The target was the hydrogenase assembly chaperone HypC/HupF, a small protein involved in the maturation of nickel-iron hydrogenases. The binding site spanned its N-terminal segment, a largely hydrophobic face of its beta strands and its C-terminal helix.

Target sequence: MCLAVPARVIEVNGDIAIVEFGGAKRKVNITLIDTPNIGDYVLVHVGYAIQRMDPDEAHETLRVWEEILKQ

Starting design, a helical minibinder of 85 residues: SLEEKRLILKFAKLQAKLAAKGIKAFKGLEPMEKDLKESYNVLKKFIKDPENEENTNKLIEVYEDFRDFMGEHADKMIELLKKNQ

Modelled complex:
Amino acid sequence: MCLAVPARVIEVNGDIAIVEFGGAKRKVNITLIDTPNIGDYVLVHVGYAIQRMDPDEAHETLRVWEEILKQ
Amino acid sequence: SLEEKRLILKFAKLQAKLAAKGIKAFKGLEPMEKDLKESYNVLKKFIKDPENEENTNKLIEVYEDFRDFMGEHADKMIELLKKNQ
Repeated sequence: MCLAVPARVIEVNGDIAIVEFGGAKRKVNITLIDTPNIGDYVLVHVGYAIQRMDPDEAHETLRVWEEILKQ
Repeated sequence: SLEEKRLILKFAKLQAKLAAKGIKAFKGLEPMEKDLKESYNVLKKFIKDPENEENTNKLIEVYEDFRDFMGEHADKMIELLKKNQ
């Protein structure tokens, strides 16, 4: 059982992107979606980018996550 | 604390919303679709009854699986969930 989380695209390299969630960087497979641009937000599950996300929706979740880390 | 409990619940609601969107995207991609549906159901049960210890324990299991992707973030959530049981 794993979560789906928003992440920001920071590099794109063929079938792989490097994404950032809460300061952590991870490689994700982007072959399930149209190639994202650097700065786009994507929904990630089990190492796959599965959907593009609206930046405002992504920021809402990421902001709450930042609040949790400060606890 | 009460503030921690409210923040945990707020985040669970946001994650359930994202899980629902992801389930549609994974349609036909078992086992990924199944895995996300399981996480969604755990989130829904927690949201409905966050004082239920079994629901909290199941949500802890979800974050334990999440550690491989986001270790520090998963560990913090597990800490807060255990603290507020």

All structures and binding changes described here were predicted computationally, and none was measured in the lab. Each trial made one substitution in the current lead, which at first was the starting design.

## Trial 1: Leu14

Changing leucine 14 to lysine in the binder's first helix gave a predicted affinity matching the starting design's. Lysine kept leucine's contacts with target Glu60 and Val64, reached Thr61 and formed a salt bridge with Glu60, while binder Lys21 stopped packing against target Glu57. Its long hydrocarbon stem probably stood in for leucine, with no net benefit from the charge. Leu14 stayed.

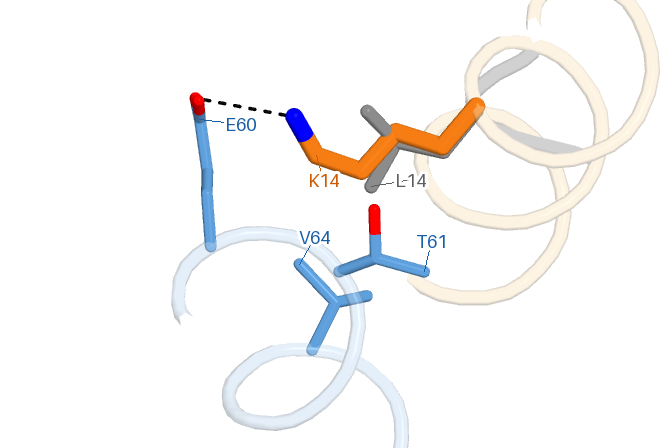
Leucine 14 (gray) to lysine (orange), with target Glu60, Thr61 and Val64 in blue. Each close-up shows one of several predicted models, with close polar atoms joined by dashes; the text follows the consensus of the predictions, so the two can differ.

## Trial 2: Ser39

Substituting serine 39 to tyrosine in the second helix was not predicted to alter affinity. Serine's hydrogen bond to the backbone of target Cys2 gave way to packing against Leu3, and binder Gln15 gained a bond to the backbone of target Ala4. Gains and losses may have cancelled, and serine was kept.

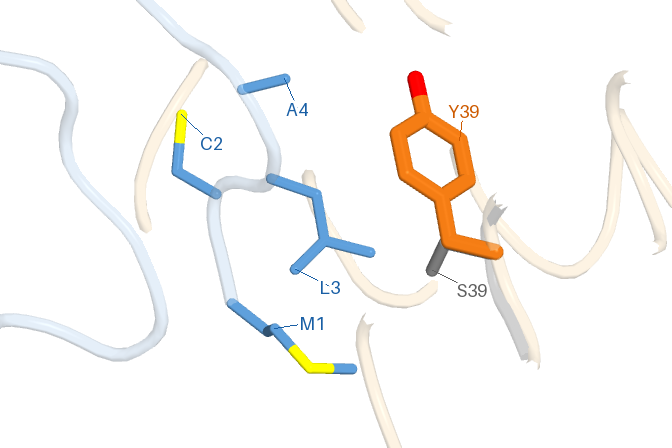
Serine 39 to tyrosine, with target Met1, Cys2, Leu3 and Ala4.

## Trial 3: Leu7

With leucine 7 to proline, modelled affinity fell. Leucine had rested against target Glu67 and Gln71, but the variant could not be placed reliably on the target. Proline lacks a backbone amide hydrogen and may have disrupted the first helix. It was dropped.

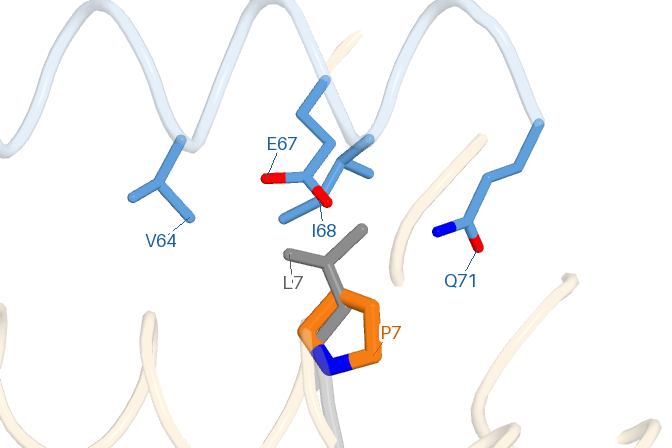
Leucine 7 to proline, with target Val64, Glu67, Ile68 and Gln71.

## Trial 4: Asp35

Aspartate 35 to lysine was evaluated next, and the variant was predicted to bind as tightly as the current lead. From the second helix, aspartate had hydrogen-bonded to target His45 and the backbone of Met1 and Cys2, whereas lysine only grazed Met1 and Cys2. The contacts did not explain why this loss was tolerated. Asp35 remained.

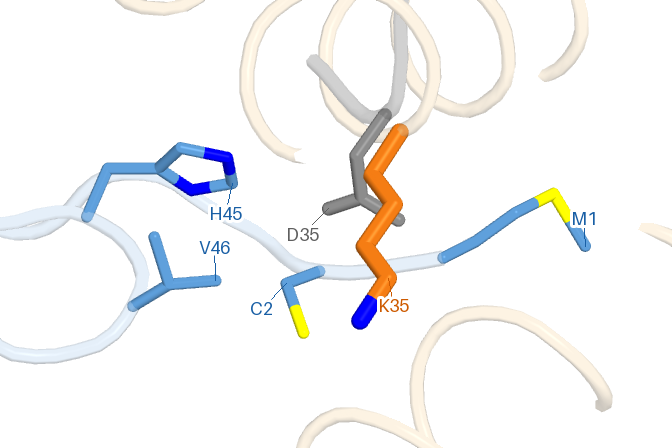
Aspartate 35 to lysine, with target Met1, Cys2 and His45.

## Trial 5: Phe11

The phenylalanine 11 to aspartate variant matched the current lead in computed affinity and was not retained. The ring had projected from the first helix onto target Val64, Trp65 and Ile68. Aspartate still touched Ile68 and hydrogen-bonded to Trp65, which perhaps helped offset the cost of a charge on this hydrophobic patch.

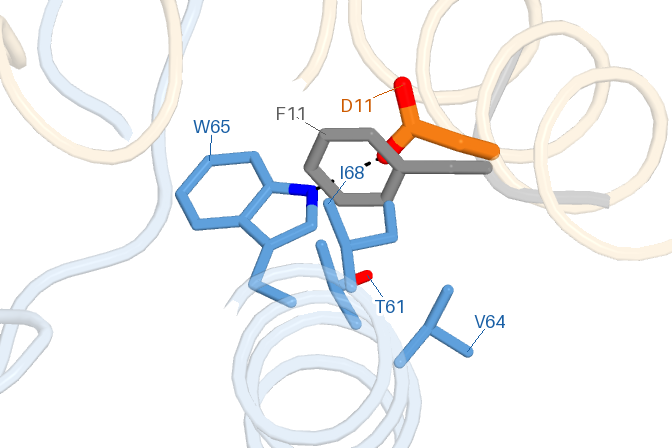
Phenylalanine 11 to aspartate, with target Val64, Trp65 and Ile68.

## Trial 6: Phe11

Incorporating phenylalanine 11 to methionine boosted predicted affinity greatly, and this variant became the current lead. Methionine kept the ring's contacts with target Val64, Trp65 and Ile68 and added Thr61, although binder His73 lost its hydrogen bonds to the target. A flexible, uncharged chain may have fitted against the target helix more easily than a rigid ring.

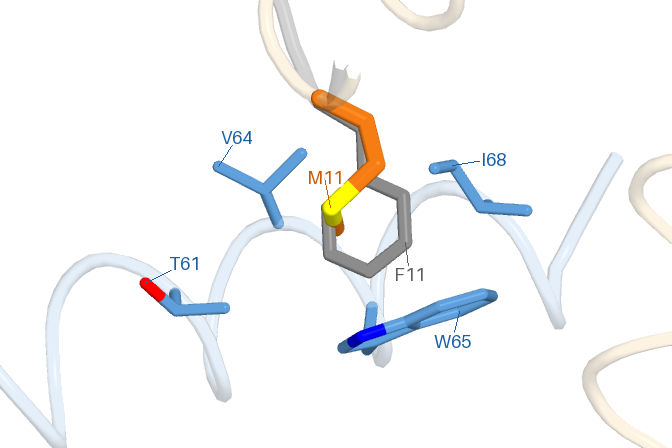
Phenylalanine 11 to methionine, with target Thr61, Val64, Trp65 and Ile68.

## Trial 7: Leu14

With leucine 14 to asparagine, predicted affinity dropped, so leucine stayed. Leucine had packed against target Glu60 and Val64, which asparagine hardly reached, and binder Met11 lost contact with target Thr61 and Ile68. Since lysine had been tolerated, the position seemed to need a sufficient length of hydrocarbon.

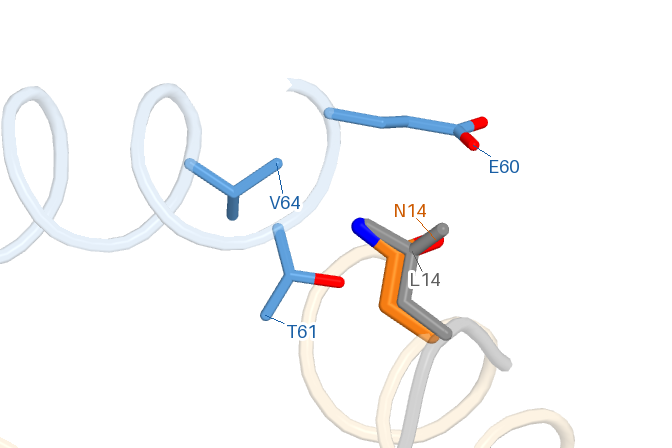
Leucine 14 to asparagine, with target Glu60, Thr61 and Val64.

## Trial 8: Phe66

Phenylalanine 66 to serine, in the third helix, produced a binder predicted to be tighter than the current lead. The ring had touched target Cys2, Leu3, Val5, Phe21 and Trp65. Serine touched only Leu3 but hydrogen-bonded to its backbone, while binder Asp68 gained a backbone hydrogen bond with target Arg26 and binder Phe69 reached target Val19. A small polar residue may have let the target's N-terminal segment settle better. Ser66 was carried forward with Met11.

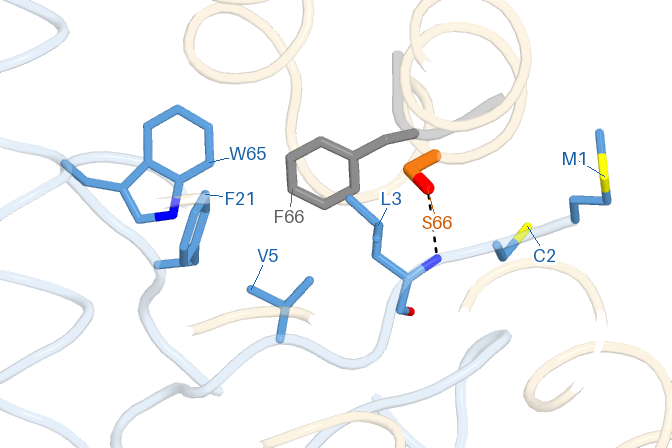
Phenylalanine 66 to serine, with target Cys2, Leu3, Val5, Phe21 and Trp65.

## Trial 9: Asp65

The aspartate 65 to leucine variant equalled the current lead in modelled affinity and was set aside. This third-helix position lost its hydrogen bond to the backbone of target Met1 but still packed against that residue, now joined by binder Glu61. The packing may have compensated for the bond.

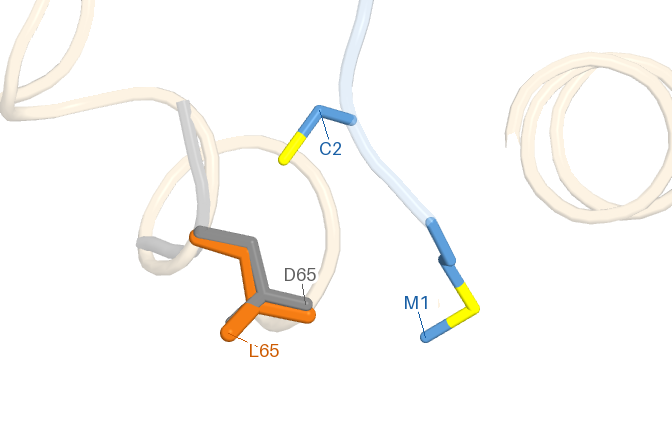
Aspartate 65 to leucine, with target Met1 and Cys2.

## Trial 10: Met11

Introducing methionine 11 to alanine left predicted affinity about the same, and Met11 was kept. Alanine only brushed target Val64, Trp65 and Ile68, but binder Leu14 picked up target Thr61, and binder Gln15 hydrogen-bonded to target Trp65 and the Ala4 backbone. Methionine's earlier gain may therefore have owed more to removing the ring without adding a charge than to its own contacts.

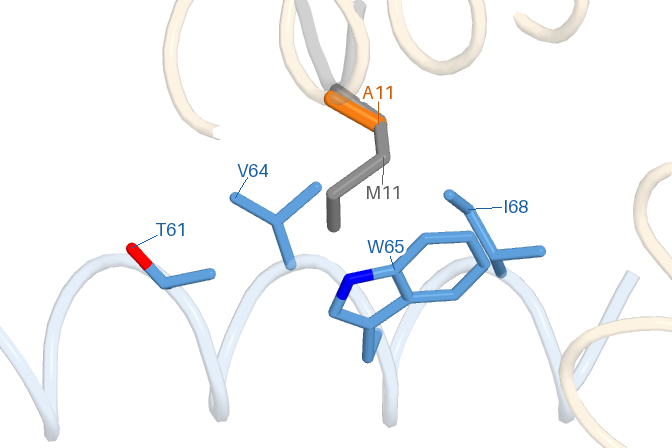
Methionine 11 to alanine, with target Thr61, Val64, Trp65 and Ile68.

## Trial 11: His73

With histidine 73 to proline, computed affinity stayed where it was. Like histidine, proline lay against target Phe21, Trp65 and Leu69. The position is early in the fourth helix, where proline is often tolerated, which might explain the contrast with position 7. His73 remained.

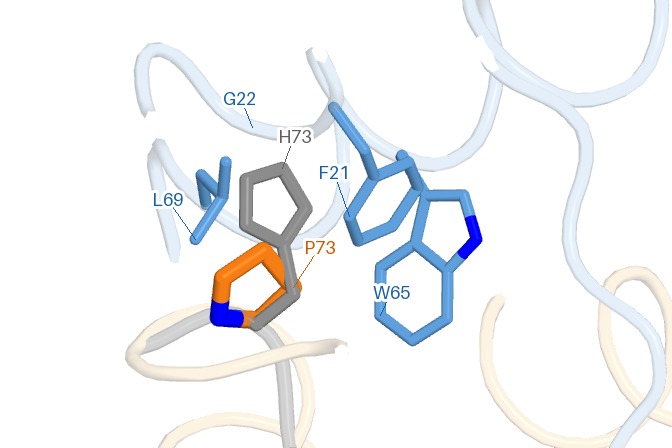
Histidine 73 to proline, with target Phe21, Trp65 and Leu69.

## Trial 12: Met77

Methionine 77 to tryptophan, also in the fourth helix, gave a binder predicted to be far looser than the current lead. Both side chains contacted target Trp65 and Ile68, but with tryptophan, binder Met11, Tyr63 and Met70 lost their respective contacts with target Ile68, Trp65 and Leu3. The bulky indole probably displaced the surrounding packing, and it was rejected.

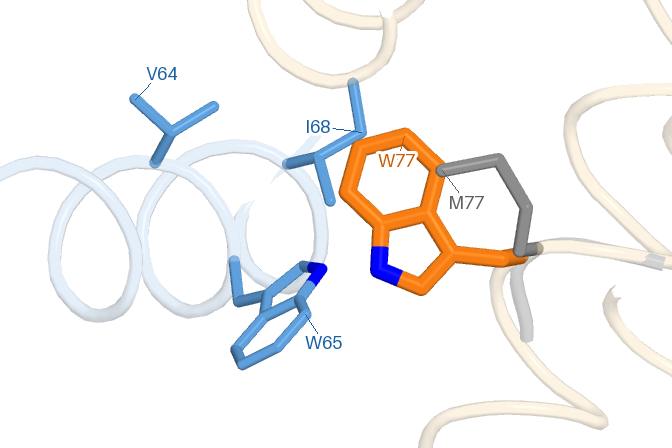
Methionine 77 to tryptophan, with target Val64, Trp65 and Ile68.

## Trial 13: Gln15

The glutamine 15 to tryptophan variant had lower predicted affinity than the current lead and was discarded. From the first helix, glutamine had touched only target Leu3, while tryptophan also reached Val5, Pro6 and Thr61. However, binder Met11, Tyr63 and Lys76 each lost a contact with the target helix, suggesting that the ring made room at the expense of other packing.

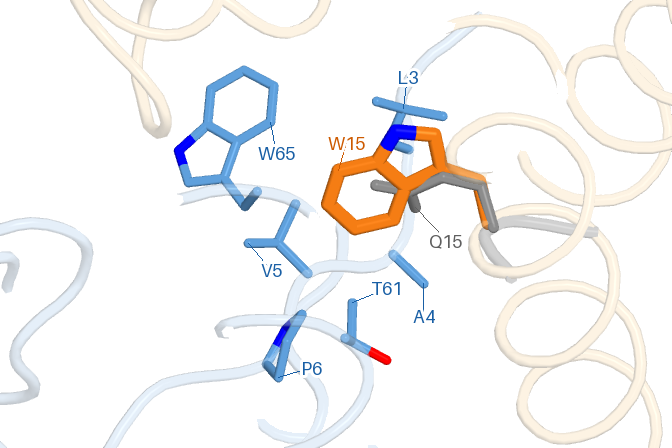
Glutamine 15 to tryptophan, with target Leu3, Val5, Pro6 and Thr61.

## Trial 14: Phe26

Incorporating phenylalanine 26 to threonine raised predicted affinity. Near the end of the first helix, threonine kept the ring's contact with target Ile50 but gave up His45. Binder Met32 gained contacts with target His45 and Leu32, and binder Ala25 with target Gln51, so the smaller side chain may have let its neighbours move in. Thr26 joined Met11 and Ser66 in the current lead.

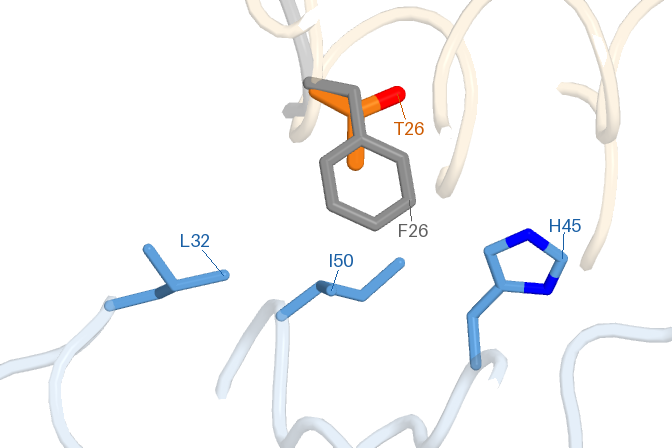
Phenylalanine 26 to threonine, with target Leu32, His45 and Ile50.

## Trial 15: Val62

With valine 62 to leucine in the third helix, modelled affinity held steady. Leucine added target Cys2 to valine's contacts with Met1 and Leu3, but binder Ser39 lost its packing against target Met1, and binder Asp65 its hydrogen bond there. The trade appeared even, and valine stayed.

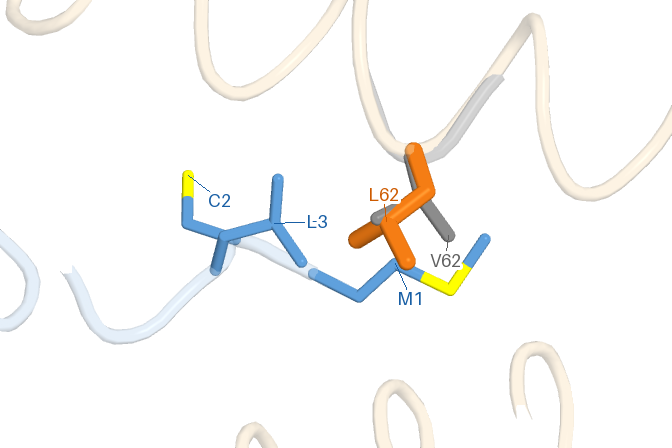
Valine 62 to leucine, with target Met1, Cys2 and Leu3.

## Trial 16: Asp35

Aspartate 35 to leucine yielded a design expected to bind as tightly as the current lead, and it was not adopted. Leucine made only glancing contacts and lost aspartate's hydrogen bonds to target Met1, Cys2 and His45, though the backbone of binder Met32 bonded to His45. As with lysine, aspartate's bonds appeared dispensable.

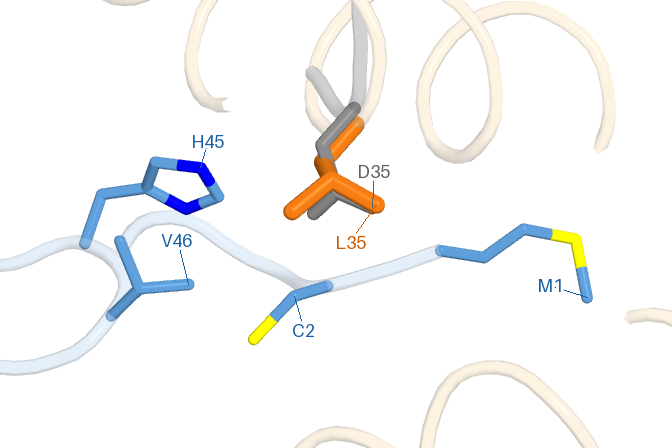
Aspartate 35 to leucine, with target Met1, Cys2, His45 and Val46.

## Trial 17: Leu36

The leucine 36 to methionine variant was level with the current lead in predicted affinity. At this second-helix position, methionine kept the contact with target His45 and added Ala4, while binder Ala25 parted from target Gln51. The two similarly sized hydrophobic residues seemed interchangeable, and leucine was retained.

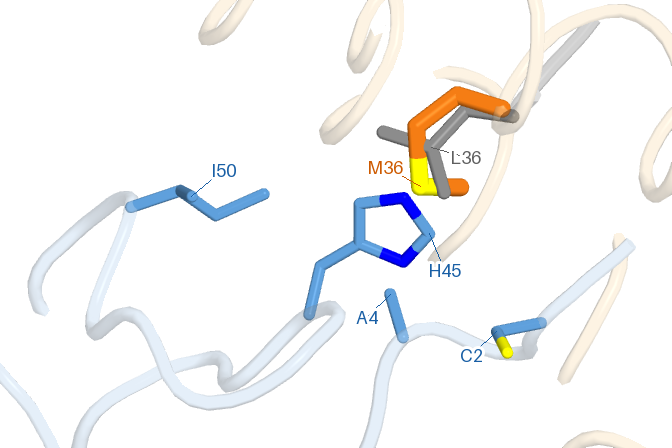
Leucine 36 to methionine, with target Ala4 and His45.

## Trial 18: His73

Introducing histidine 73 to proline, now alongside Thr26, did not appreciably alter computed affinity. Proline preserved the packing against target Phe21, Trp65 and Leu69 but lost Gly22, and binder Phe69 reached target Val28. The imidazole again seemed unnecessary, but the current lead stood.

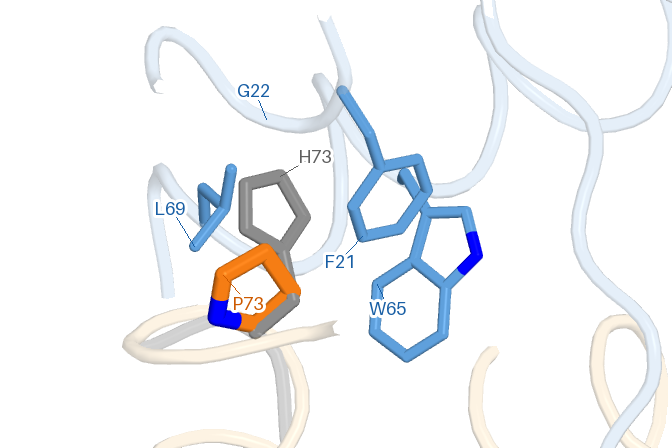
Histidine 73 to proline, with target Phe21, Gly22, Trp65 and Leu69.

## Trial 19: Gln15

With glutamine 15 to aspartate, predicted affinity was essentially unchanged, and glutamine was kept. Aspartate still touched target Leu3, while binder Met11 lost target Thr61 and binder His73 gained a hydrogen bond to target Glu66. Given the tryptophan result, this position appeared more sensitive to bulk than to negative charge.

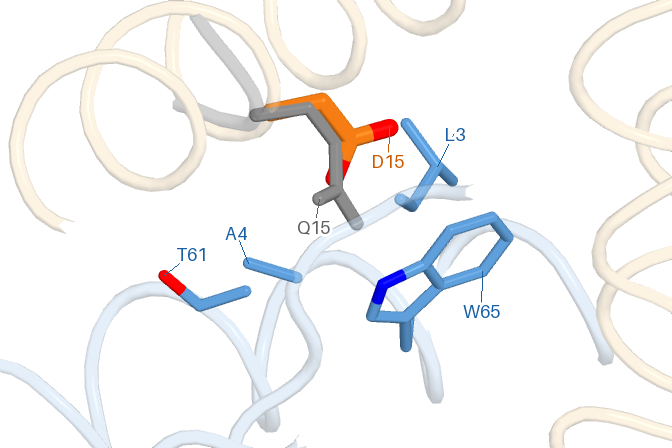
Glutamine 15 to aspartate, with target Leu3, Ala4, Thr61 and Trp65.

## The resulting design

The best design combined phenylalanine 11 to methionine, phenylalanine 66 to serine and phenylalanine 26 to threonine, and was predicted to bind far more tightly than the starting design.

Final sequence: SLEEKRLILKMAKLQAKLAAKGIKATKGLEPMEKDLKESYNVLKKFIKDPENEENTNKLIEVYEDSRDFMGEHADKMIELLKKNQ

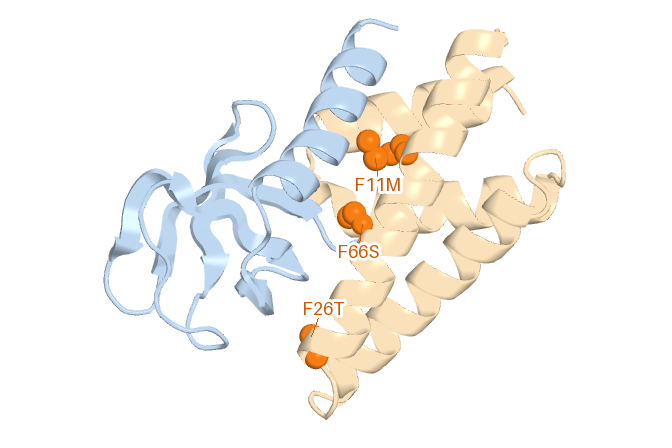
The final complex, with the target pale blue, the binder pale orange and the side chains that differ from the start as orange spheres.

In the final model, binder Leu7, Met11, Leu14 and Met77 lay along the target's C-terminal helix, and binder Leu18, Met32, Phe69 and Met70 covered its strands, although that second group was never varied. The predictions favored methionine or alanine at binder position 11, a long hydrocarbon stem at 14 and methionine over tryptophan at 77. They also favored smaller polar residues over phenylalanine at 66, beside the backbone of target Leu3, and at 26, against target Ile50. Binder Asp35, Ser39 and Asp65 hydrogen-bonded to the target's N-terminus, but each could be replaced singly at little predicted cost.

The predictions disfavored tryptophan at binder positions 15 and 77, asparagine at 14 and proline at 7, though proline was tolerated at 73. Overall, they favored side chains that left room for their neighbours to pack over large aromatic rings, even where a ring touched more of the target.